Client: I have a nanobody against an ASCH domain-containing protein from Betaproteobacteria. How does it sit?

Target: MSWKLALPLWIRRLTLGTARYRWERVEDTPDEPAPGVIYLIGDGPEAWSAAMVCPCGCEALVSLSLIPTDRPRWKASVSPAGEISLHPSVWRKRGCRSHYSVVRGKIVWARGRARAPD

Starting nanobody: DVQLVESGGGLVQAGGSLRLSCAASGFTFRTRYMYWGRQAPGKGREWVSGINNDGADTAYASSVKGRFTISRDNAKNTLYLQMNNLKPEDTALYYCVKDRYNINIDNLRDEFADYWGQGTQVTVSS

Predicted structure:
């Protein structure tokens, strides 16, 4: 199935922006990261980064530091139903410059060009 | 097995230019953040530049910003560093680096760098 490779950007963004994201715990950055999955990456009891294929459809692998002393830094939480959230919002300062939150598995797009949360 | 092979170093006069290459194999290059580091004689390792997986985001150490340009060609599994206006203080062994976790292009943490190339020597004469 390679239909996603041929699809226009706006279709990919609609698909990824409305998907319910799953999560997977992995030890290393995946060789073939799947769209619609948030990877929690680390080789110990705590994950050190979260990574996902950008929901805007630009194909970038977005990586977010989960390390408490980093700036910026994110927290990942999973509800009892297995729904992942990321806090704070993701705001890419370069590339596609997408700005969104991940709330219980869904992408919530920010409006405007607000300042980065940290 | 992961291999990172740097090339393009050499002896150059101050003000000159060099282009470094790093051929990568043994992993999926297009999903990894990549970095250039360097080690001058008698000094510790220094992060020089980083680039995200598709090349849209780049970062540079303040000492090289405006003179060096990092880039990549994912079809050729190759990382590049264009170095312009070279100065004697740029003399170092330059190596490319693969991070295990893709945490941040703005720095490189030694504890998360999992593979280093052998390096290519750059010597800038005055």
């Amino acid at each position: 199935m390679s239909w996603k490779l041929a699809l226009p950007l706006w279709i990919r963004r609609l698909t990824l922006g409305t998907a319910r994201y799953r999560w997977e715990r992995v030890e290393d950055t995946p060789d073939e990261p799947a769209p619609g999955v948030i990877y929690l990456i680390g080789d110990g009891p705590e994950a050190w980064s979260a990574a996902m294929v950008c929901p805007c459809g630009c194909e970038a692998l977005v990586s977010l530091s989960l390390i408490p002393t980093d700036r910026p830094r994110w927290k990942a939480s999973v509800s009892p139903a297995g729904e992942i959230s990321l806090h704070p919002s993701v705001w890419r300062k370069r590339g596609c410059r997408s700005h969104y939150s991940v709330v219980r598995g869904k992408i919530v797009w920010a409006r405007g060009r607000a300042r980065a949360p940290d | 097995d992961v291999q990172l092979v740097e090339s393009g170093g050499g002896l150059v006069q101050a003000g000159g230019s060099l282009r470094l290459s790093c051929a990568a194999s043994g992993f999926t290059f297009r999903t990894r953040y990549m970095y250039w580091g360097r080690q001058a004689p008698g000094k510790g390792r220094e992060w020089v530049s980083g680039i995200n997986n598709d090349g849209a985001d780049t970062a540079y150490a303040s000492s090289v910003k405006g003179r060096f340009t990092i880039s990549r060609d994912n079809a050729k599994n190759t990382l590049y560093l264009q170095m312009n206006n070279l100065k004697p203080e740029d003399t170092a062994l330059y190596y490319c680096v693969k991070d295990r976790y893709n945490i941040n292009i703005d720095n490189l943490r030694d504890e998360f760098a999992d593979y280093w190339g052998q390096g290519t020597q750059v010597t800038v004469s005055s």

Consultant: Every structure and outcome here is computed, not measured. Numbering is sequential along each chain, with no antibody scheme.

The binder's CDR3 makes most of the contacts. R100 forms salt bridges with target D28 and D43, while Y101 lies against target I41 and G42 and hydrogen-bonds to D43 and S49. Binder I103 and F112 cover the target's hydrophobic W48 and I67, and R109 pairs with target D70. From CDR1, R30 pairs with target E32, and from CDR2, N53 hydrogen-bonds to the backbone of target L61.

Client: Does D57→N + Y101→D + N102→G make the association less stable?

Consultant: Yes, it is predicted to be far less stable, with no reliable pose. Binder D57 only grazes the target, but the other swaps remove Y101's ring and N102's contact with target T29. Aspartate near the acidic target D43 may be unwelcome, though no swap is isolated.

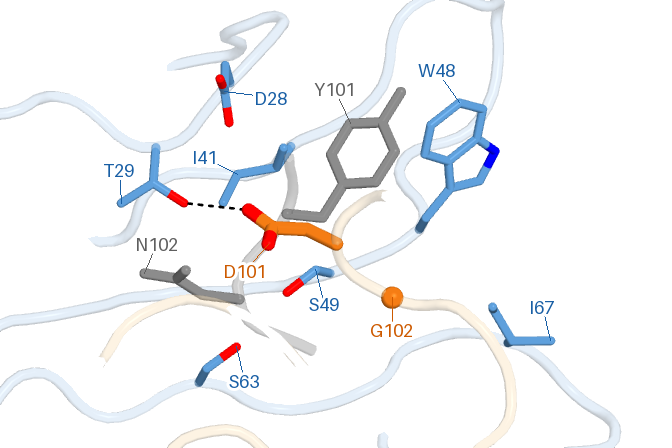
Y101→D + N102→G near target T29, I41, S49 and S63, with old side chains gray, new ones orange and target residues blue. The close-ups each come from a single predicted structure, whose polar contacts are dashed; the text goes by what most predictions agree on, which may be fewer bonds.

Client: Is the D106→R mutant a better binder than the baseline?

Consultant: No, they are predicted to be on par. Binder D106 has no lasting contact, and arginine only brushes target R71, which may be why reversing the charge matters little. The baseline stays.

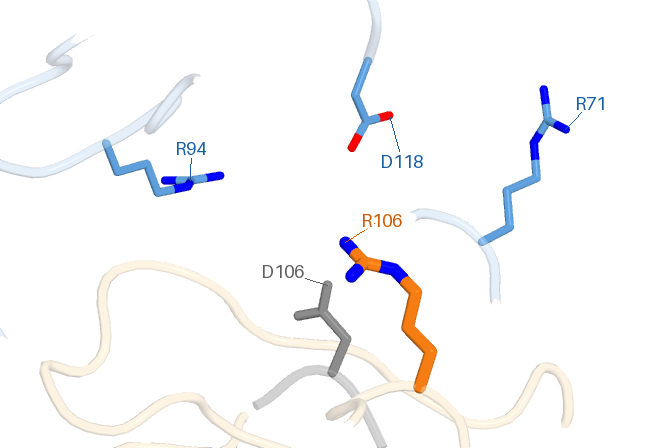
D106→R with target R71, R94 and D118.

Client: Can I order D57→I + I103→F without losing binding?

Consultant: No, predicted binding drops sharply, and no dependable pose emerges. Binder I103 fits against target W48, S65 and I67, where a rigid ring may be too bulky, but the swap at 57 could also contribute.

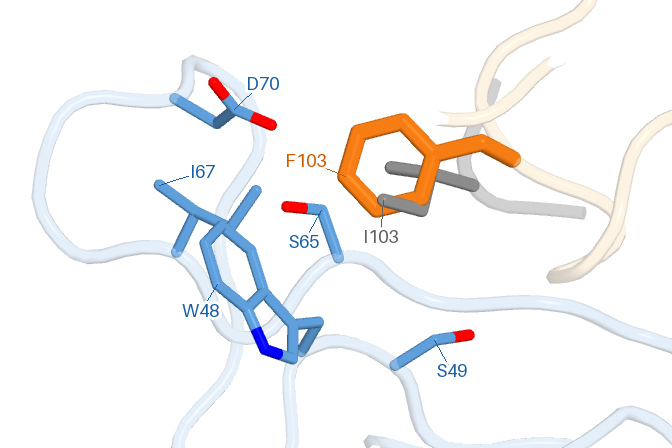
I103→F beside target W48, S65 and I67.

Client: After R100→G, how well does it bind?

Consultant: Probably much less well, and the pose becomes uncertain. Glycine gives up the salt bridges to target D28 and D43 and makes the loop more flexible. This acidic patch seems to need the arginine.

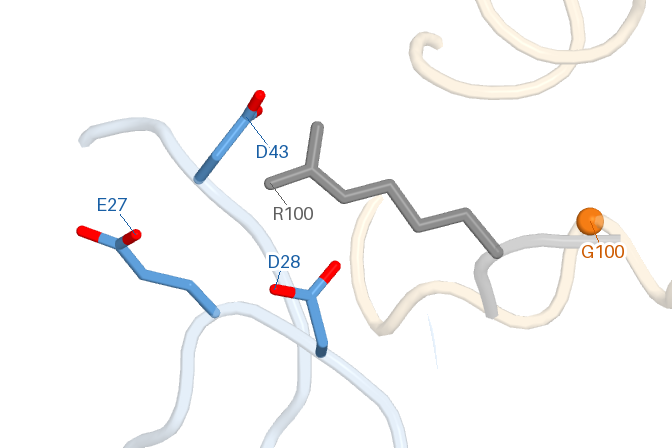
R100→G laid onto the baseline's pose, with target E27, D28 and D43.

Client: Does N53→S + Y101→N + F112→L destabilize the complex?

Consultant: Yes, modelled stability falls. Binder S53 keeps the hydrogen bond to target L61. However, N101 touches W48 in place of the tyrosine's partners, and L112 leaves W48 and hardly reaches I67. Losing the aromatic rings is a plausible cause.

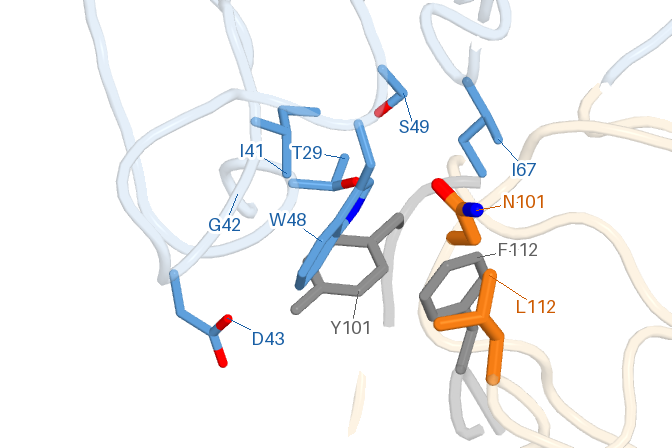
Y101→N + F112→L near target I41, G42, W48 and I67.

Client: Does T31→M + R109→I beat the baseline?

Consultant: No, it is a poorer binder in the predictions. Binder M31 keeps target P33 and adds L61, but I109 cannot pair with D70 and scarcely meets I67. That loss probably outweighs the added packing.

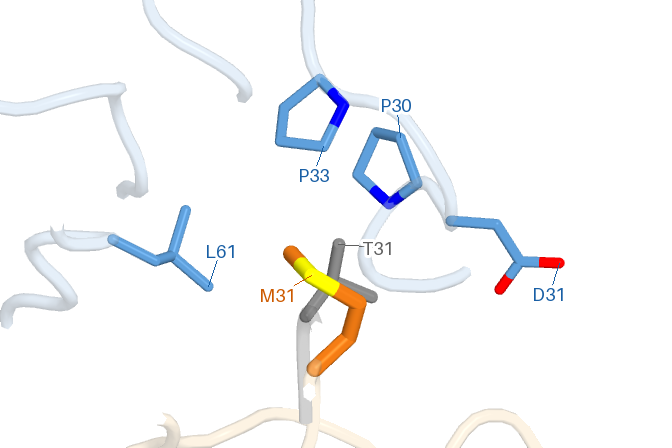
T31→M near target P33 and L61.

Client: Is Y101→H safe to order?

Consultant: No, binding is expected to drop, and the pose is unresolved. Histidine is shorter and more polar than tyrosine, so it may cover target I41 and G42 less well. This lone swap suggests that having a ring is not enough.

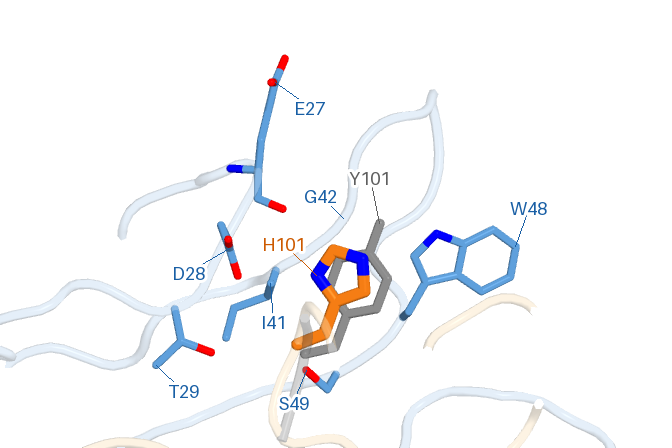
Y101→H near target I41, G42, W48 and S49.

Client: How well does it bind after R100→H?

Consultant: Probably less well. Histidine still rests against target D28, but the salt bridges to D28 and D43 disappear. Being shorter and mostly neutral, it likely serves this acidic patch poorly, although the penalty is smaller than with glycine.

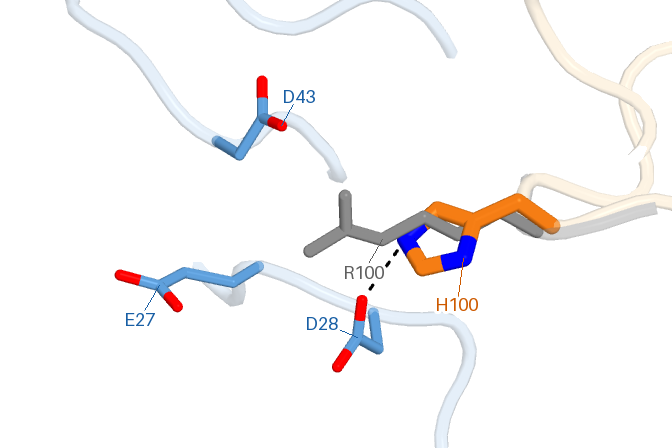
R100→H with target E27, D28 and D43.

Client: Is the association less stable with D57→H + Y101→H + I103→Q?

Consultant: Yes, by prediction. Binder H57 gains contact with target K93, and Q103 keeps W48 and I67 while losing S65. H101 only skims its neighbours. Since Y101→H is unfavorable alone, it may account for the decline.

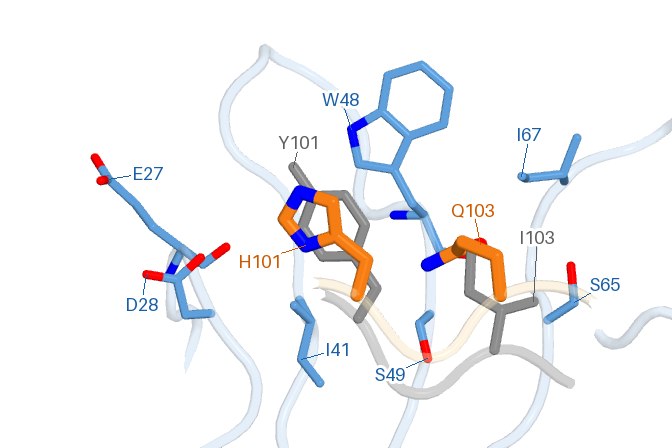
Y101→H + I103→Q near target I41, W48, S65 and I67.

Client: Is I103→T + D106→R + D110→E a better binder than the baseline?

Consultant: Yes, it is predicted to be far better and becomes the baseline. The smaller T103 still contacts target W48 and I67, while binder N102 gains a hydrogen bond to S63 and N104 meets D70. Neither R106 nor E110 holds a contact. Threonine may let the loop settle differently, but although D106→R alone changes little, the credit cannot go to one swap.

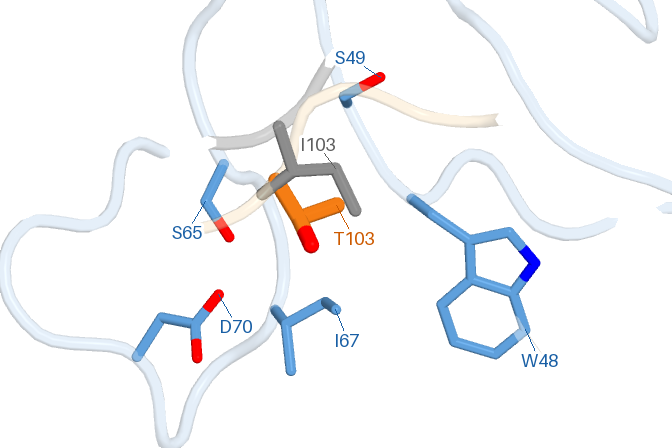
I103→T beside target W48, S65 and I67.

Client: Can I order R32→K + A56→L without worrying about binding?

Consultant: Yes, predicted binding improves, so both swaps carry forward. Binder K32 stays against target T29 but loses a hydrogen bond there. L56 keeps alanine's packing and backbone hydrogen bond with target R94, and binder R100 gains a bond to E27's backbone. Leucine may cover more of R94's hydrocarbon stem, though the swaps are not separated.

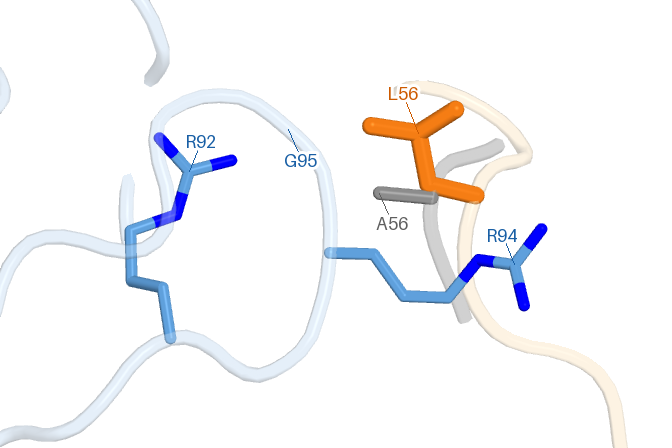
A56→L near target R92, R94 and G95.

Client: After R30→K + N53→D + L56→Y, how does it bind?

Consultant: Probably less well. Binder K30 loses the salt bridge to target E32, and D53 loses the hydrogen bond to L61's backbone, perhaps because aspartate lacks asparagine's donor group. Y56 keeps leucine's contacts with R94, making the other swaps likelier causes.

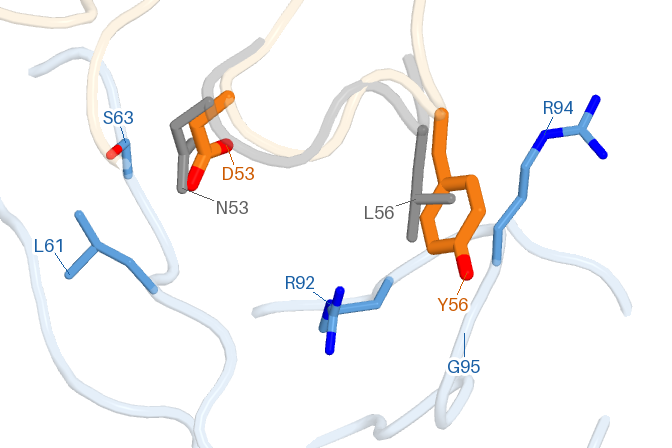
L56→Y + N53→D near target L61 and R94.

Client: Does N107→E make the complex less stable?

Consultant: No, computed stability is about the same, and the baseline stays. Binder N107 only grazes target D70. Glutamate brings a like charge close to it, but this peripheral position apparently tolerates that.

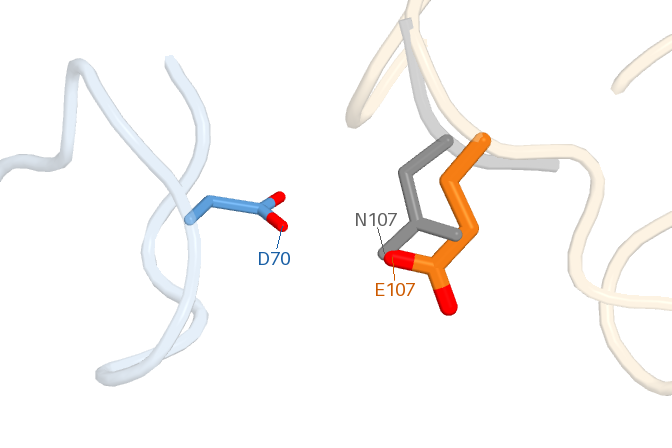
N107→E with target D70.

Client: Does T103→R outperform the baseline?

Consultant: No, it is predicted to be far poorer. Arginine gains a salt bridge to target D70 and touches S65 and I67, but leaves W48. Binder N53, L56 and R100 also lose hydrogen bonds, suggesting that the long side chain shifts the whole fit.

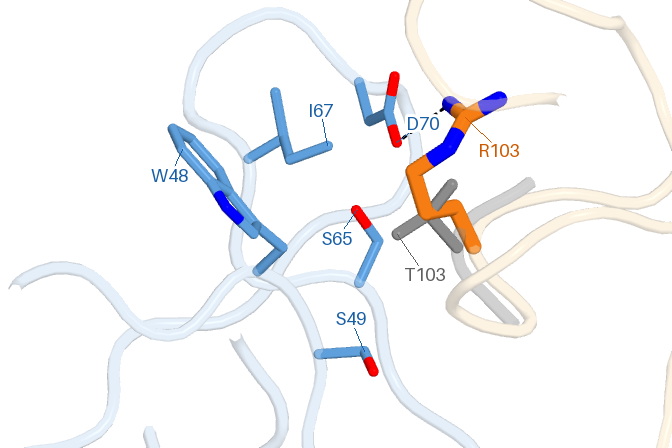
T103→R among target W48, S65, I67 and D70.

Client: Can I order D99→T and keep binding?

Consultant: Yes, binding is expected to improve, and this mutant becomes the baseline. Neither residue holds a target contact, so the effect looks indirect. Binder K32 takes over the salt bridge to target D28 from R100, N102 replaces Y101 in bonding to S49, and T103 reaches S65. Removing a negative charge may suit the acidic surface or reshape CDR3.

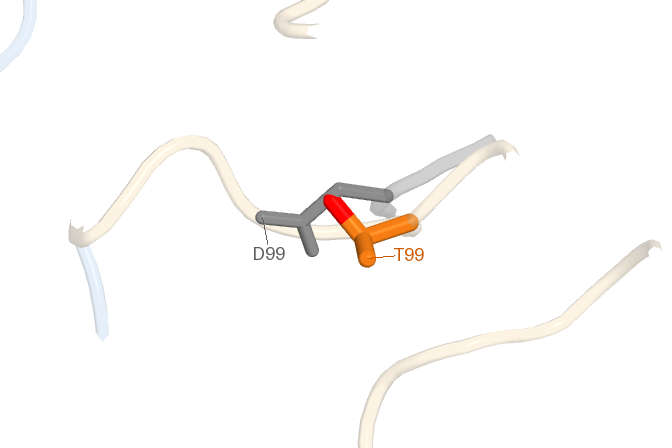
D99→T, with no target residue close enough to be drawn.

Client: How well does it bind after K32→Y?

Consultant: Probably about as well, so lysine stays. Tyrosine trades the salt bridge with target D28 for packing against T29. Binder R100 pairs with D28 again, which may compensate.

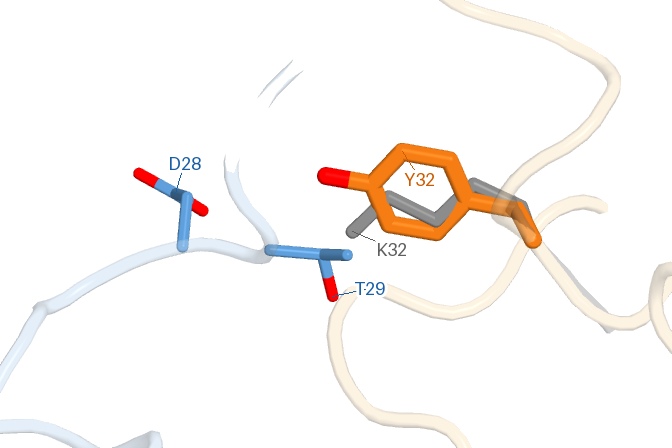
K32→Y with target D28 and T29.

Client: Does L56→R + Y101→M + N102→G weaken the association?

Consultant: Yes, the predicted loss is large. Binder R56 leaves target R94, possibly through charge repulsion. M101 keeps W48 but loses I41 and G42, and G102 gives up the hydrogen bonds to S49 and S63. Any of these could contribute.

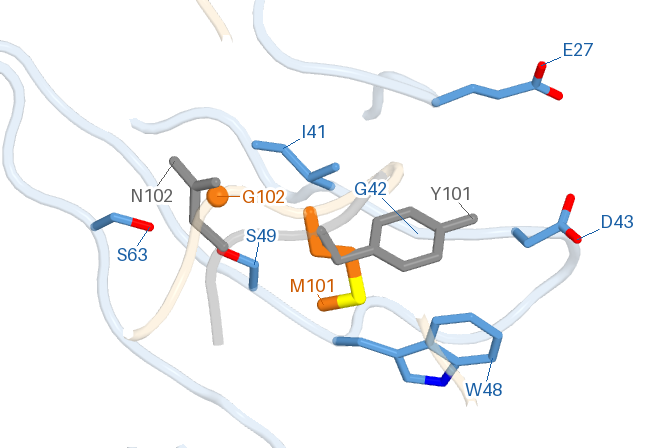
Y101→M + N102→G near target I41, W48, S49 and S63.

Client: Which design comes out best overall?

Consultant: The one carrying R32→K + A56→L + D99→T + I103→T + D106→R + D110→E. It is predicted to bind far better than the start, with a confidently modelled interface.

Final nanobody: DVQLVESGGGLVQAGGSLRLSCAASGFTFRTKYMYWGRQAPGKGREWVSGINNDGLDTAYASSVKGRFTISRDNAKNTLYLQMNNLKPEDTALYYCVKTRYNTNIRNLREEFADYWGQGTQVTVSS

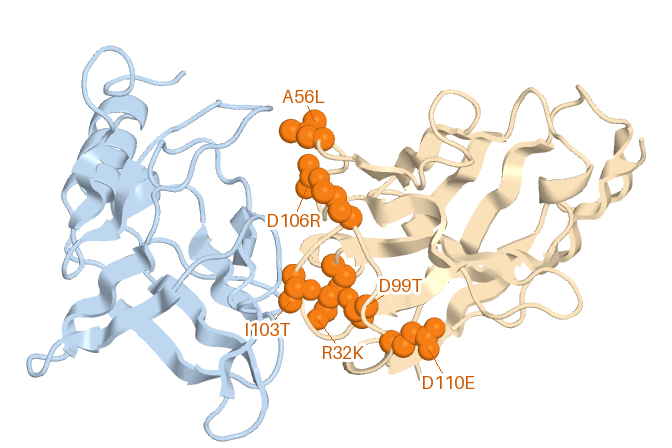
The final complex, with the target pale blue, the binder pale orange and side chains that differ from the start as orange spheres.

Client: So what does this target want from a binder?

Consultant: The predictions favor arginine at binder position 100, facing the acidic patch and pairing with target E27 in the final design. They favor tyrosine at 101, over target I41, G42 and W48, and compact threonine at 103, against S65 and I67. Single swaps at all three positions cost predicted binding. Threonine is also preferred to aspartate at 99.

Evidence from combined swaps supports keeping binder N102 for target S49 and S63, F112 for W48 and I67, R109 for D70, R30 for E32, N53 for L61's backbone and L56 for R94. Positions 32, 106 and 107 look more tolerant.

The predictions argue against removing the charge at 100, replacing the tyrosine at 101, or putting a large side chain at 103, even one that gains a salt bridge.